# A nanobody against the bacterial ribonuclease P protein

The binder covered a patch of the bacterial ribonuclease P protein component made up of a helix near the N-terminus, the neighbouring strands, a leucine-bearing loop and part of the C-terminal tail. All structures and outcomes here came from a structure prediction model, and real binding may differ.

Target sequence: MTREGELEAVRQKGKRVRATHLEVRYIASLLRRVRAGVIVPKYGHNSVERNLVKRRLRSLIRCELLPKVDASGAVLDVVVRALPAAYGASFATLQLEIASITAKLTLAPSAPLAPPAKLPSP

Starting nanobody: EVQLVESGGGLVQPGGSLRLSCAASGYTGGIYQMGWYRQAPGKGREFVAAIYSSGSTYYADSVKGRFTISRDNSKNTVYLQMNSLRAEDTAVYYCAAIPYEDLGKVYWGQGTQVTVSS

Folding the sequences together gives this model.
Amino acid sequence: MTREGELEAVRQKGKRVRATHLEVRYIASLLRRVRAGVIVPKYGHNSVERNLVKRRLRSLIRCELLPKVDASGAVLDVVVRALPAAYGASFATLQLEIASITAKLTLAPSAPLAPPAKLPSP
Amino acid sequence: EVQLVESGGGLVQPGGSLRLSCAASGYTGGIYQMGWYRQAPGKGREFVAAIYSSGSTYYADSVKGRFTISRDNSKNTVYLQMNSLRAEDTAVYYCAAIPYEDLGKVYWGQGTQVTVSS
């Protein structure tokens, strides 16, 4: 998920899953697989602190969220946003929270990619 | 209720071109994403192309360089220009859309037949 306009639409209008450290928003997608972006606001922290949170969340998205949502067959555009509490959280705490959110995304209703059946005549 | 109507399918020789259209109606908040899938006889549905309201486009590898998706946002109509058509492009082509008022649901058209044959 690489275009700023796509990220903004999901952030503003996506369905919400909120936890203590993270807020996740998502929209169904016509693409072949789940995509995710990350937003880490500064909340008064310096760039070193912000980059650490961003790196941790990107790792958890790549290693946990994306593979599990993809394996579930759900095709979503996802934005993970750090809340202020994320800056004080351990990696293990963020990992547990990502796992919990990921489980909810795999259970979210996503449209089956099956239009009304057309009889194969040839 | 969002409704999608495809048009522009037909019979064409290999190497030829077709342009598919899909008109959306019945939406209230605009459309987040529109696109095309196709289904050949005896096969599963295959992603072809998609376009976001931002104008970003995405293509299946099998059609990249030959197909172009475009969108007229004022009409919420999506087009698929198909050039250099091959026998393996033969399929029913389905328009799909995700409207902003129902972001968990994909709406589908009834499909239009494209046949590429000598």
């Amino acid at each position: 998920m690489t275009r700023e306009g796509e990220l903004e639409a999901v952030r503003q209008k996506g369905k919400r899953v909120r936890a203590t450290h993270l807020e996740v928003r998502y929209i169904a997608s016509l693409l072949r697989r789940v995509r995710a972006g990350v937003i880490v606001p500064k909340y008064g922290h310096n760039s070193v602190e912000r980059n650490l949170v961003k790196r941790r969340l990107r790792s958890l998205i790549r290693c946990e969220l994306l593979p599990k949502v993809d394996a579930s067959g759900a095709v979503l555009d996802v934005v993970v946003r750090a809340l202020p509490a994320a800056y004080g959280a351990s990696f293990a705490t963020l990992q547990l929270e990502i796992a919990s959110i990921t489980a909810k995304l795999t259970l979210a209703p996503s449209a089956p990619l099956a239009p009304p059946a057309k009889l194969p005549s040839p | 209720e969002v409704q999608l109507v495809e048009s522009g399918g037909g019979l064409v020789q290999p190497g030829g071109s077709l342009r598919l259209s899909c008109a959306a109606s019945g939406y209230t908040g605009g459309i987040y994403q529109m696109g095309w899938y196709r289904q050949a006889p005896g096969k599963g549905r295959e992603f072809v192309a998609a376009i976001y309201s931002s104008g970003s486009t995405y293509y299946a590898d099998s059609v990249k360089g030959r197909f172009t998706i475009s969108r007229d946002n004022s009409k919420n109509t999506v087009y698929l220009q198909m050039n250099s058509l091959r026998a393996e492009d033969t399929a029913v082509y389905y328009c799909a859309a995700i409207p902003y008022e129902d972001l968990g649901k994909v709406y589908w058209g009834q499909g239009t037949q494209v046949t590429v044959s000598s």

Residues are numbered sequentially along each chain, without an antibody numbering scheme. Each mutant carried a swap in the binder and was compared with the parent, the best design up to that point.

1. Q33N shortened a CDR1 glutamine that lay against the target's Ser29 and Leu30 and hydrogen-bonded to the Leu30 backbone. Predicted binding was sharply reduced. Asn33 only grazed Leu30, and hydrogen bonds elsewhere to the target's Asp77 and Arg35 were lost. With one methylene fewer, the amide probably could not reach the loop backbone.

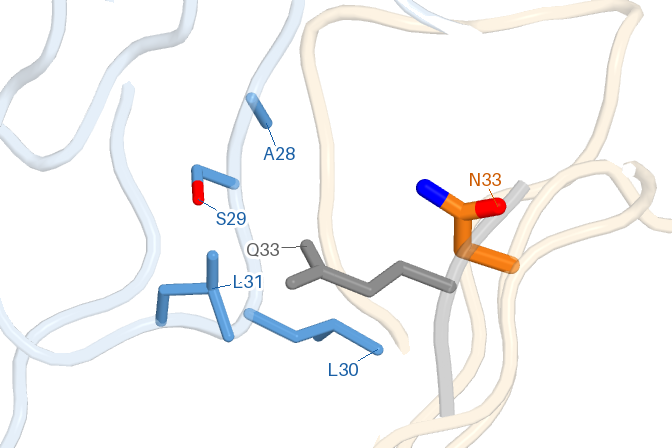
Q33N beside target Ser29 and Leu30, with the old side chain in gray, the new one in orange and target residues in blue. Only one of the repeated predictions is pictured each time, with dashes for its possible hydrogen bonds; the text goes by what most predictions agree on, which may be fewer bonds.

2. Y32N replaced the adjacent tyrosine, which rested on the target's Ala9 and Ile27 and hydrogen-bonded to Asp77. Predicted binding was essentially unchanged, and the parent stayed. Asn32 made little contact, but the binder's Gln33 and Tyr37 gained hydrogen bonds to the target backbone at Ala28 and Leu31, which may have compensated.

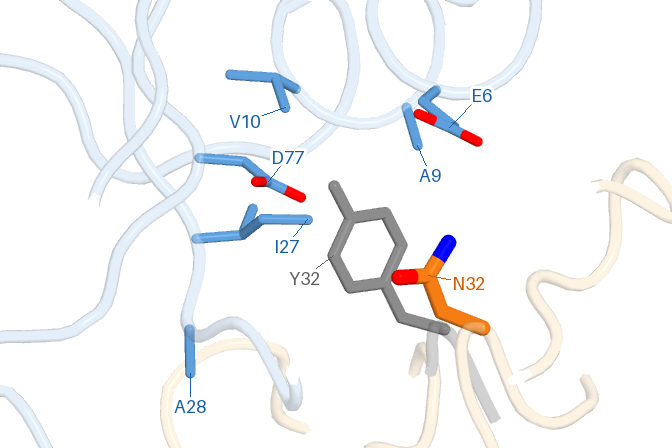
Y32N with target Ala9, Ile27 and Asp77.

3. A96T enlarged an alanine at the base of CDR3 that touched the target's Leu30. The mutant underperformed in silico. Thr96 kept that contact, so the cause was unclear, though a larger, polar group may sit poorly against a leucine.

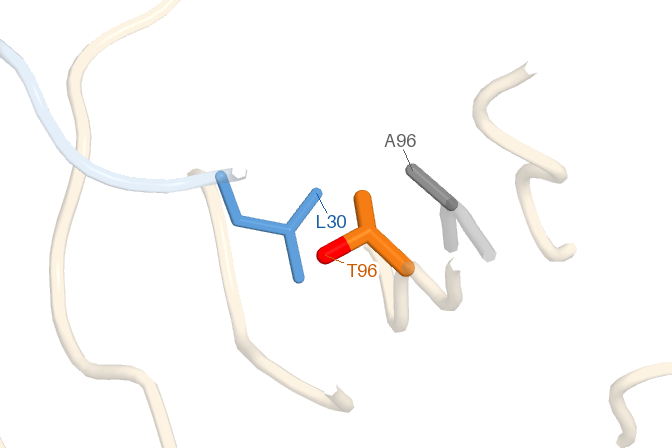
A96T next to target Leu30.

4. Y32F removed the hydroxyl through which the binder's Tyr32, lying on the target's Ala9 and Ile27, bonded to Asp77. By the model, this mutant was much less likely to bind. The ring kept its packing, but the bond vanished, as did contacts from the binder's Tyr52, Tyr100 and Trp108. Since Asn32 also lacked that bond, the trouble may have been a bulky nonpolar ring left near a carboxylate.

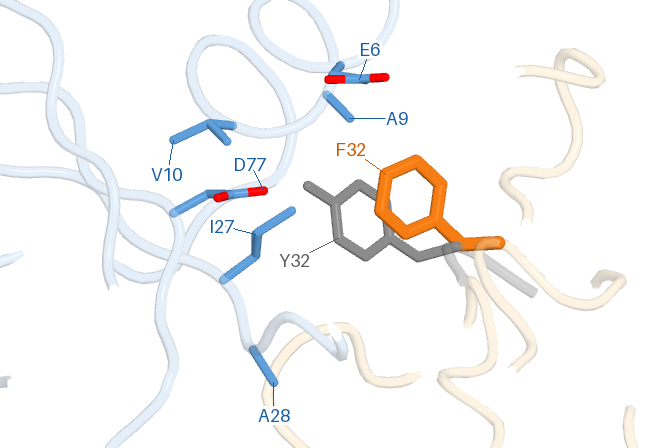
Y32F among target Ala9, Ile27 and Asp77.

5. A96S added a hydroxyl to the alanine facing the target's Leu30. Predicted binding was reduced, although Ser96 still touched the leucine. Serine is smaller than threonine, so their shared polarity seemed a likelier cause than bulk alone.

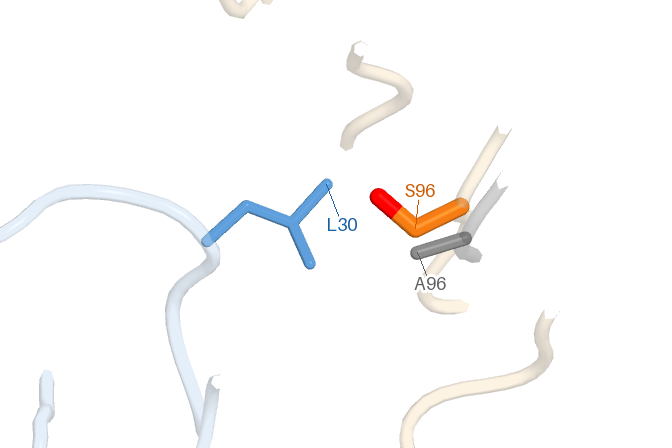
A96S next to target Leu30.

6. Y58R exchanged a CDR2 tyrosine that hydrogen-bonded to the target's Glu6 and Arg35 and leaned on Leu31. It underperformed the parent in silico. Arg58 formed a salt bridge with Glu6 and retained the Leu31 contact, but brought positive charge close to Arg35. A neutral hydroxyl, which can both donate and accept hydrogen bonds, probably suited this pair of opposite charges better.

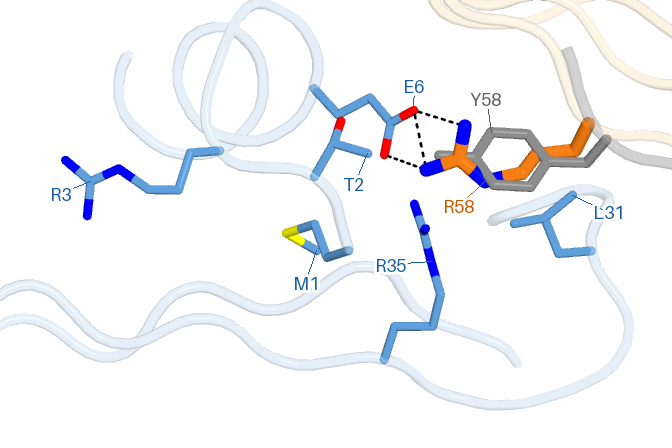
Y58R near target Glu6, Leu31 and Arg35.

7. Y100F took the hydroxyl from a CDR3 tyrosine lying against Lys13 of the target helix. The model rated it about as likely to bind as the parent, which was retained. Phe100 still met Lys13, suggesting that the hydroxyl contributed little.

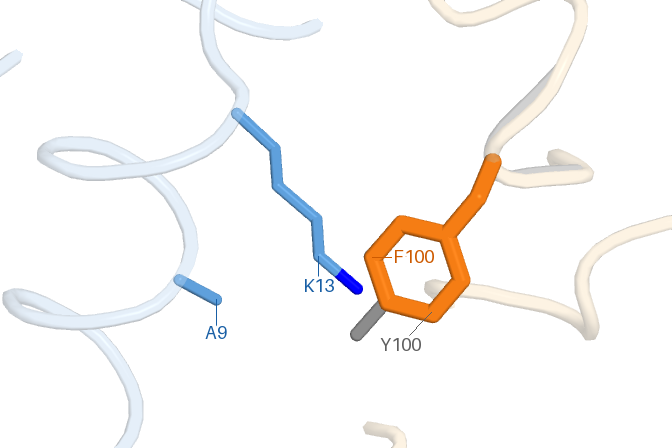
Y100F with target Ala9 and Lys13.

8. S54Y put a large ring in place of a CDR2 serine that just brushed the target's Glu6. Predicted binding was about the same, so the serine stayed. Tyr54 covered the target's Gly5, Glu6 and Ala9, while the binder's Tyr32 and Tyr52 lost their packing on Ala9 and Glu6, respectively. One set of contacts seemed to have been traded for another.

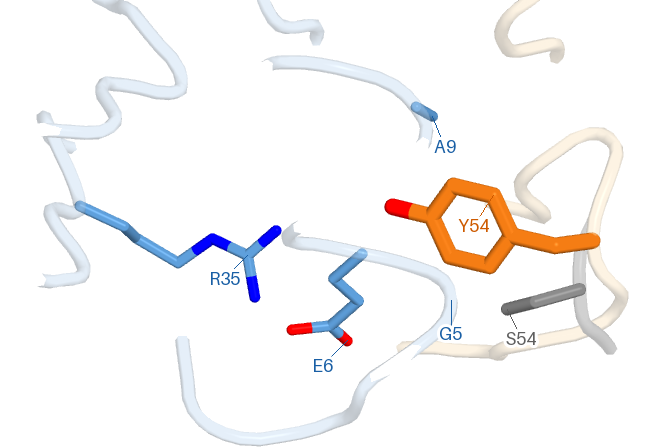
S54Y by target Gly5, Glu6 and Ala9.

9. Q33M substituted a nonpolar side chain of similar length for the glutamine bonded to the target's Leu30 backbone. This made binding less likely, by the model. Met33 touched the target's Ser29, Leu30 and Leu31 but made no hydrogen bond. Taken with Q33N, this suggested that the position needed both reach and a polar tip.

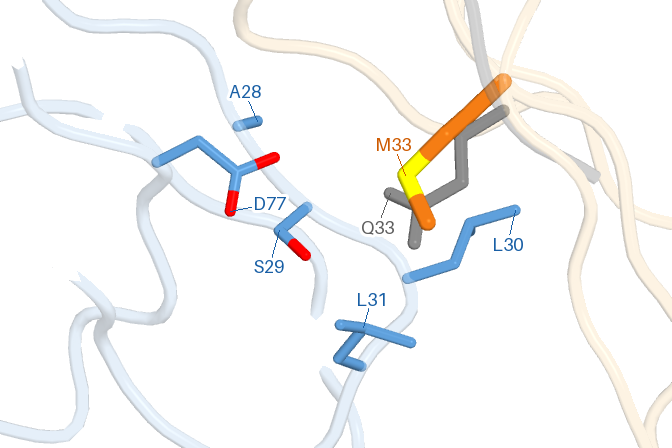
Q33M along target Ser29, Leu30 and Leu31.

10. G104E gave a side chain to a CDR3 glycine that only skimmed the target's Lys15, Ala28 and tail residues Pro109 to Ala111. The mutant outperformed the parent in silico and took its place. Glu104 packed against the target's Lys15 and Tyr26, forming a salt bridge with the first and a hydrogen bond with the second, while its backbone bonded to that of Ala111. The binder's Leu103 also gained contacts with Gly14 and Lys15. The swap probably helped by engaging strand surface that glycine had left largely unused.

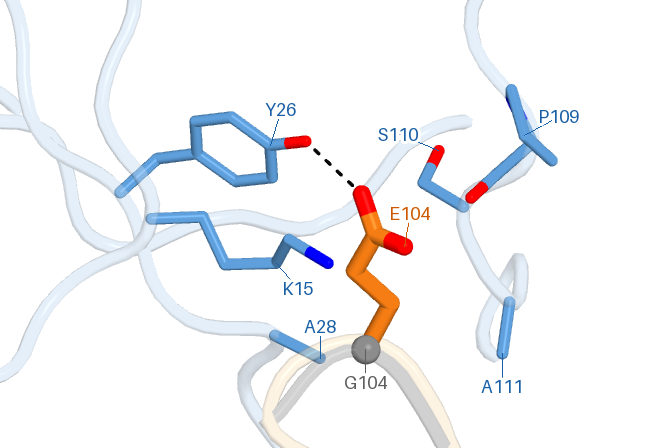
G104E with target Lys15, Tyr26 and Ala111.

11. L103V trimmed the neighbouring leucine, which touched the target's Gly14, Lys15 and Ile27 and made a backbone hydrogen bond with Ala28. Predicted binding was improved, and G104E/L103V became the parent. Val103 kept only the Ile27 contact and the backbone bond, so added packing could not explain the gain. Beta-branched valine favors an extended backbone and may have steadied the pairing with the target strand.

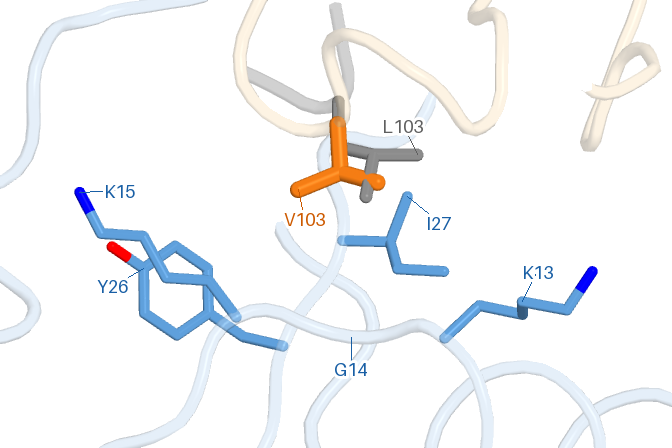
L103V near target Gly14, Lys15 and Ile27.

12. S56N lengthened a CDR2 serine hydrogen-bonded to the target's Glu6. In silico, the mutant was roughly level with the parent and was not carried forward. Asn56 kept a bond to Glu6 and added one to the target's Thr2 backbone. Bonds so near a chain end may be worth little, since water competes for them.

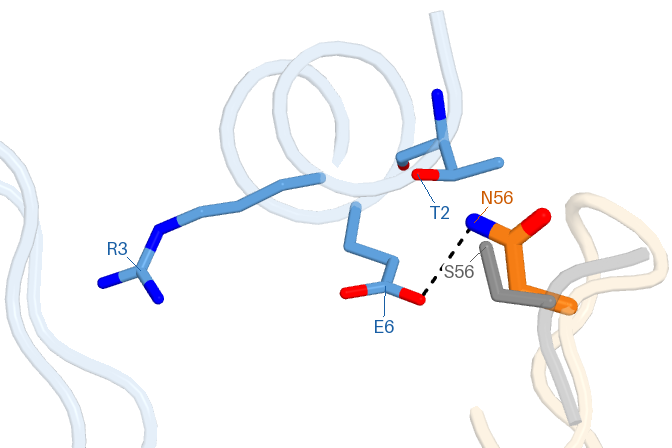
S56N beside target Thr2 and Glu6.

13. S54F placed a phenyl ring on the CDR2 serine, which now touched the target's Gly5. Predicted binding showed no clear change, and the parent stood. Phe54 spread over Gly5, Glu6 and Ala9, but the binder's Tyr32 lost contact with Val10, and its Tyr52 and Ser56 lost interactions with Glu6. As with tyrosine, gains and losses apparently cancelled.

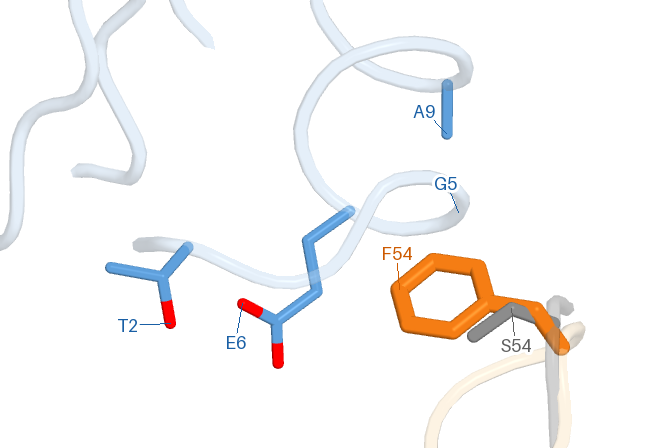
S54F by target Gly5, Glu6 and Ala9.

14. Y100A removed the ring that lay against the target's Lys13. By the model, the mutant was less likely to bind. Ala100 still reached Lys13, but a methyl group presumably covered less of its long side chain. Because phenylalanine had been tolerated, the ring appeared to be the useful part.

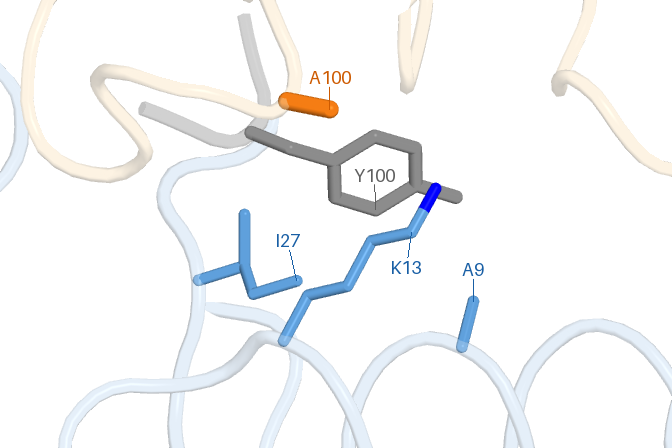
Y100A with target Ala9, Lys13 and Ile27.

15. Y32R introduced a positive charge where tyrosine contacted the target's Ala9, Val10 and Ile27 and bonded to Asp77. Predicted binding was reduced. Arg32 formed a salt bridge with Asp77, bonded to the Glu6 backbone and still touched Ile27, but gave up Ala9 and Val10, and the binder's Tyr52 lost its packing on Asp77. Placing a charge in this partly hydrophobic spot may have cost more than the salt bridge returned.

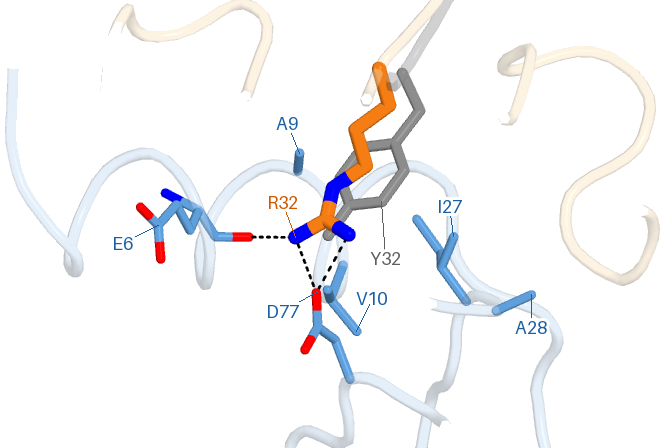
Y32R among target Glu6, Ile27 and Asp77.

16. E104L replaced the glutamate that paired with the target's Lys15, hydrogen-bonded to Tyr26 and touched Pro109. The mutant performed about as well as the parent in silico, and glutamate was kept. Leu104 packed on Lys15 and Tyr26 without either polar bond, suggesting that filling this space mattered more than the charge.

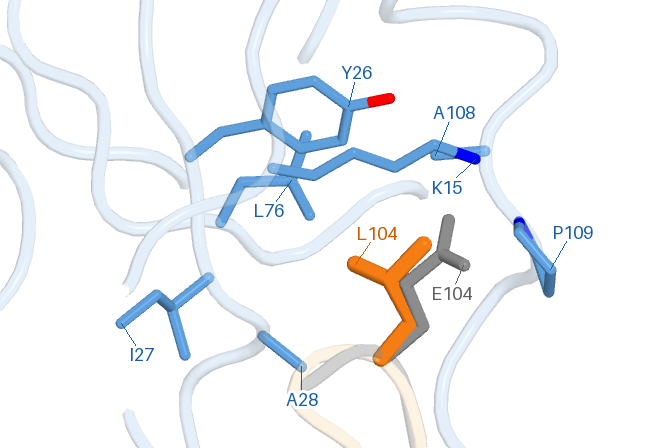
E104L with target Lys15, Tyr26 and Pro109.

The best design overall was G104E/L103V, whose predicted binding was greatly improved over the start and whose interface was modelled with confidence.

Final nanobody: EVQLVESGGGLVQPGGSLRLSCAASGYTGGIYQMGWYRQAPGKGREFVAAIYSSGSTYYADSVKGRFTISRDNSKNTVYLQMNSLRAEDTAVYYCAAIPYEDVEKVYWGQGTQVTVSS

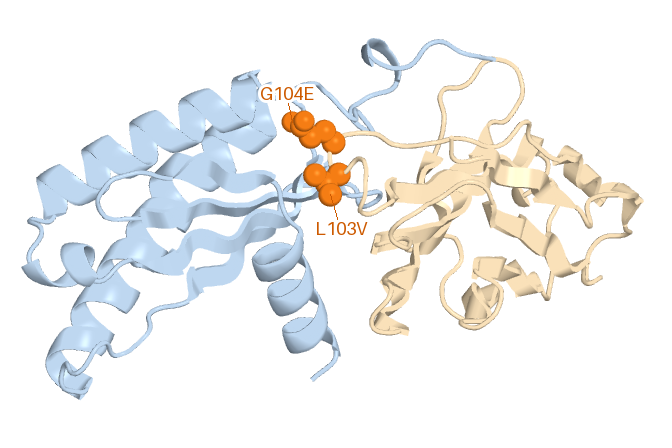
The whole final complex, with the target in pale blue, the binder in pale orange and the side chains changed by G104E/L103V as orange spheres.

The predictions favored a binder that surrounded the target's Leu30, using a long amide at binder position 33 to reach its backbone and a small nonpolar alanine at 96. The binder's Tyr37, Phe47, Ile98 and Val106 also enclosed that leucine, and Tyr52 bonded to the target's Ser29, Arg35 and Asp77, but none of these was varied. Along the target strands, the model preferred valine to leucine at 103, and a side chain at 104 that could cover Lys15 and Tyr26, whether glutamate or leucine.

Around the target helix, the predictions favored an aromatic ring at binder position 100, tyrosine at 58 and tyrosine at 32, where asparagine was also tolerated. Larger residues at 54 and 56 brought no clear benefit. The swaps to avoid, by the model, were a shorter or nonpolar side chain at 33, a hydroxyl at 96, alanine at 100, phenylalanine at 32, and arginine at 32 or 58, even though each arginine formed a salt bridge.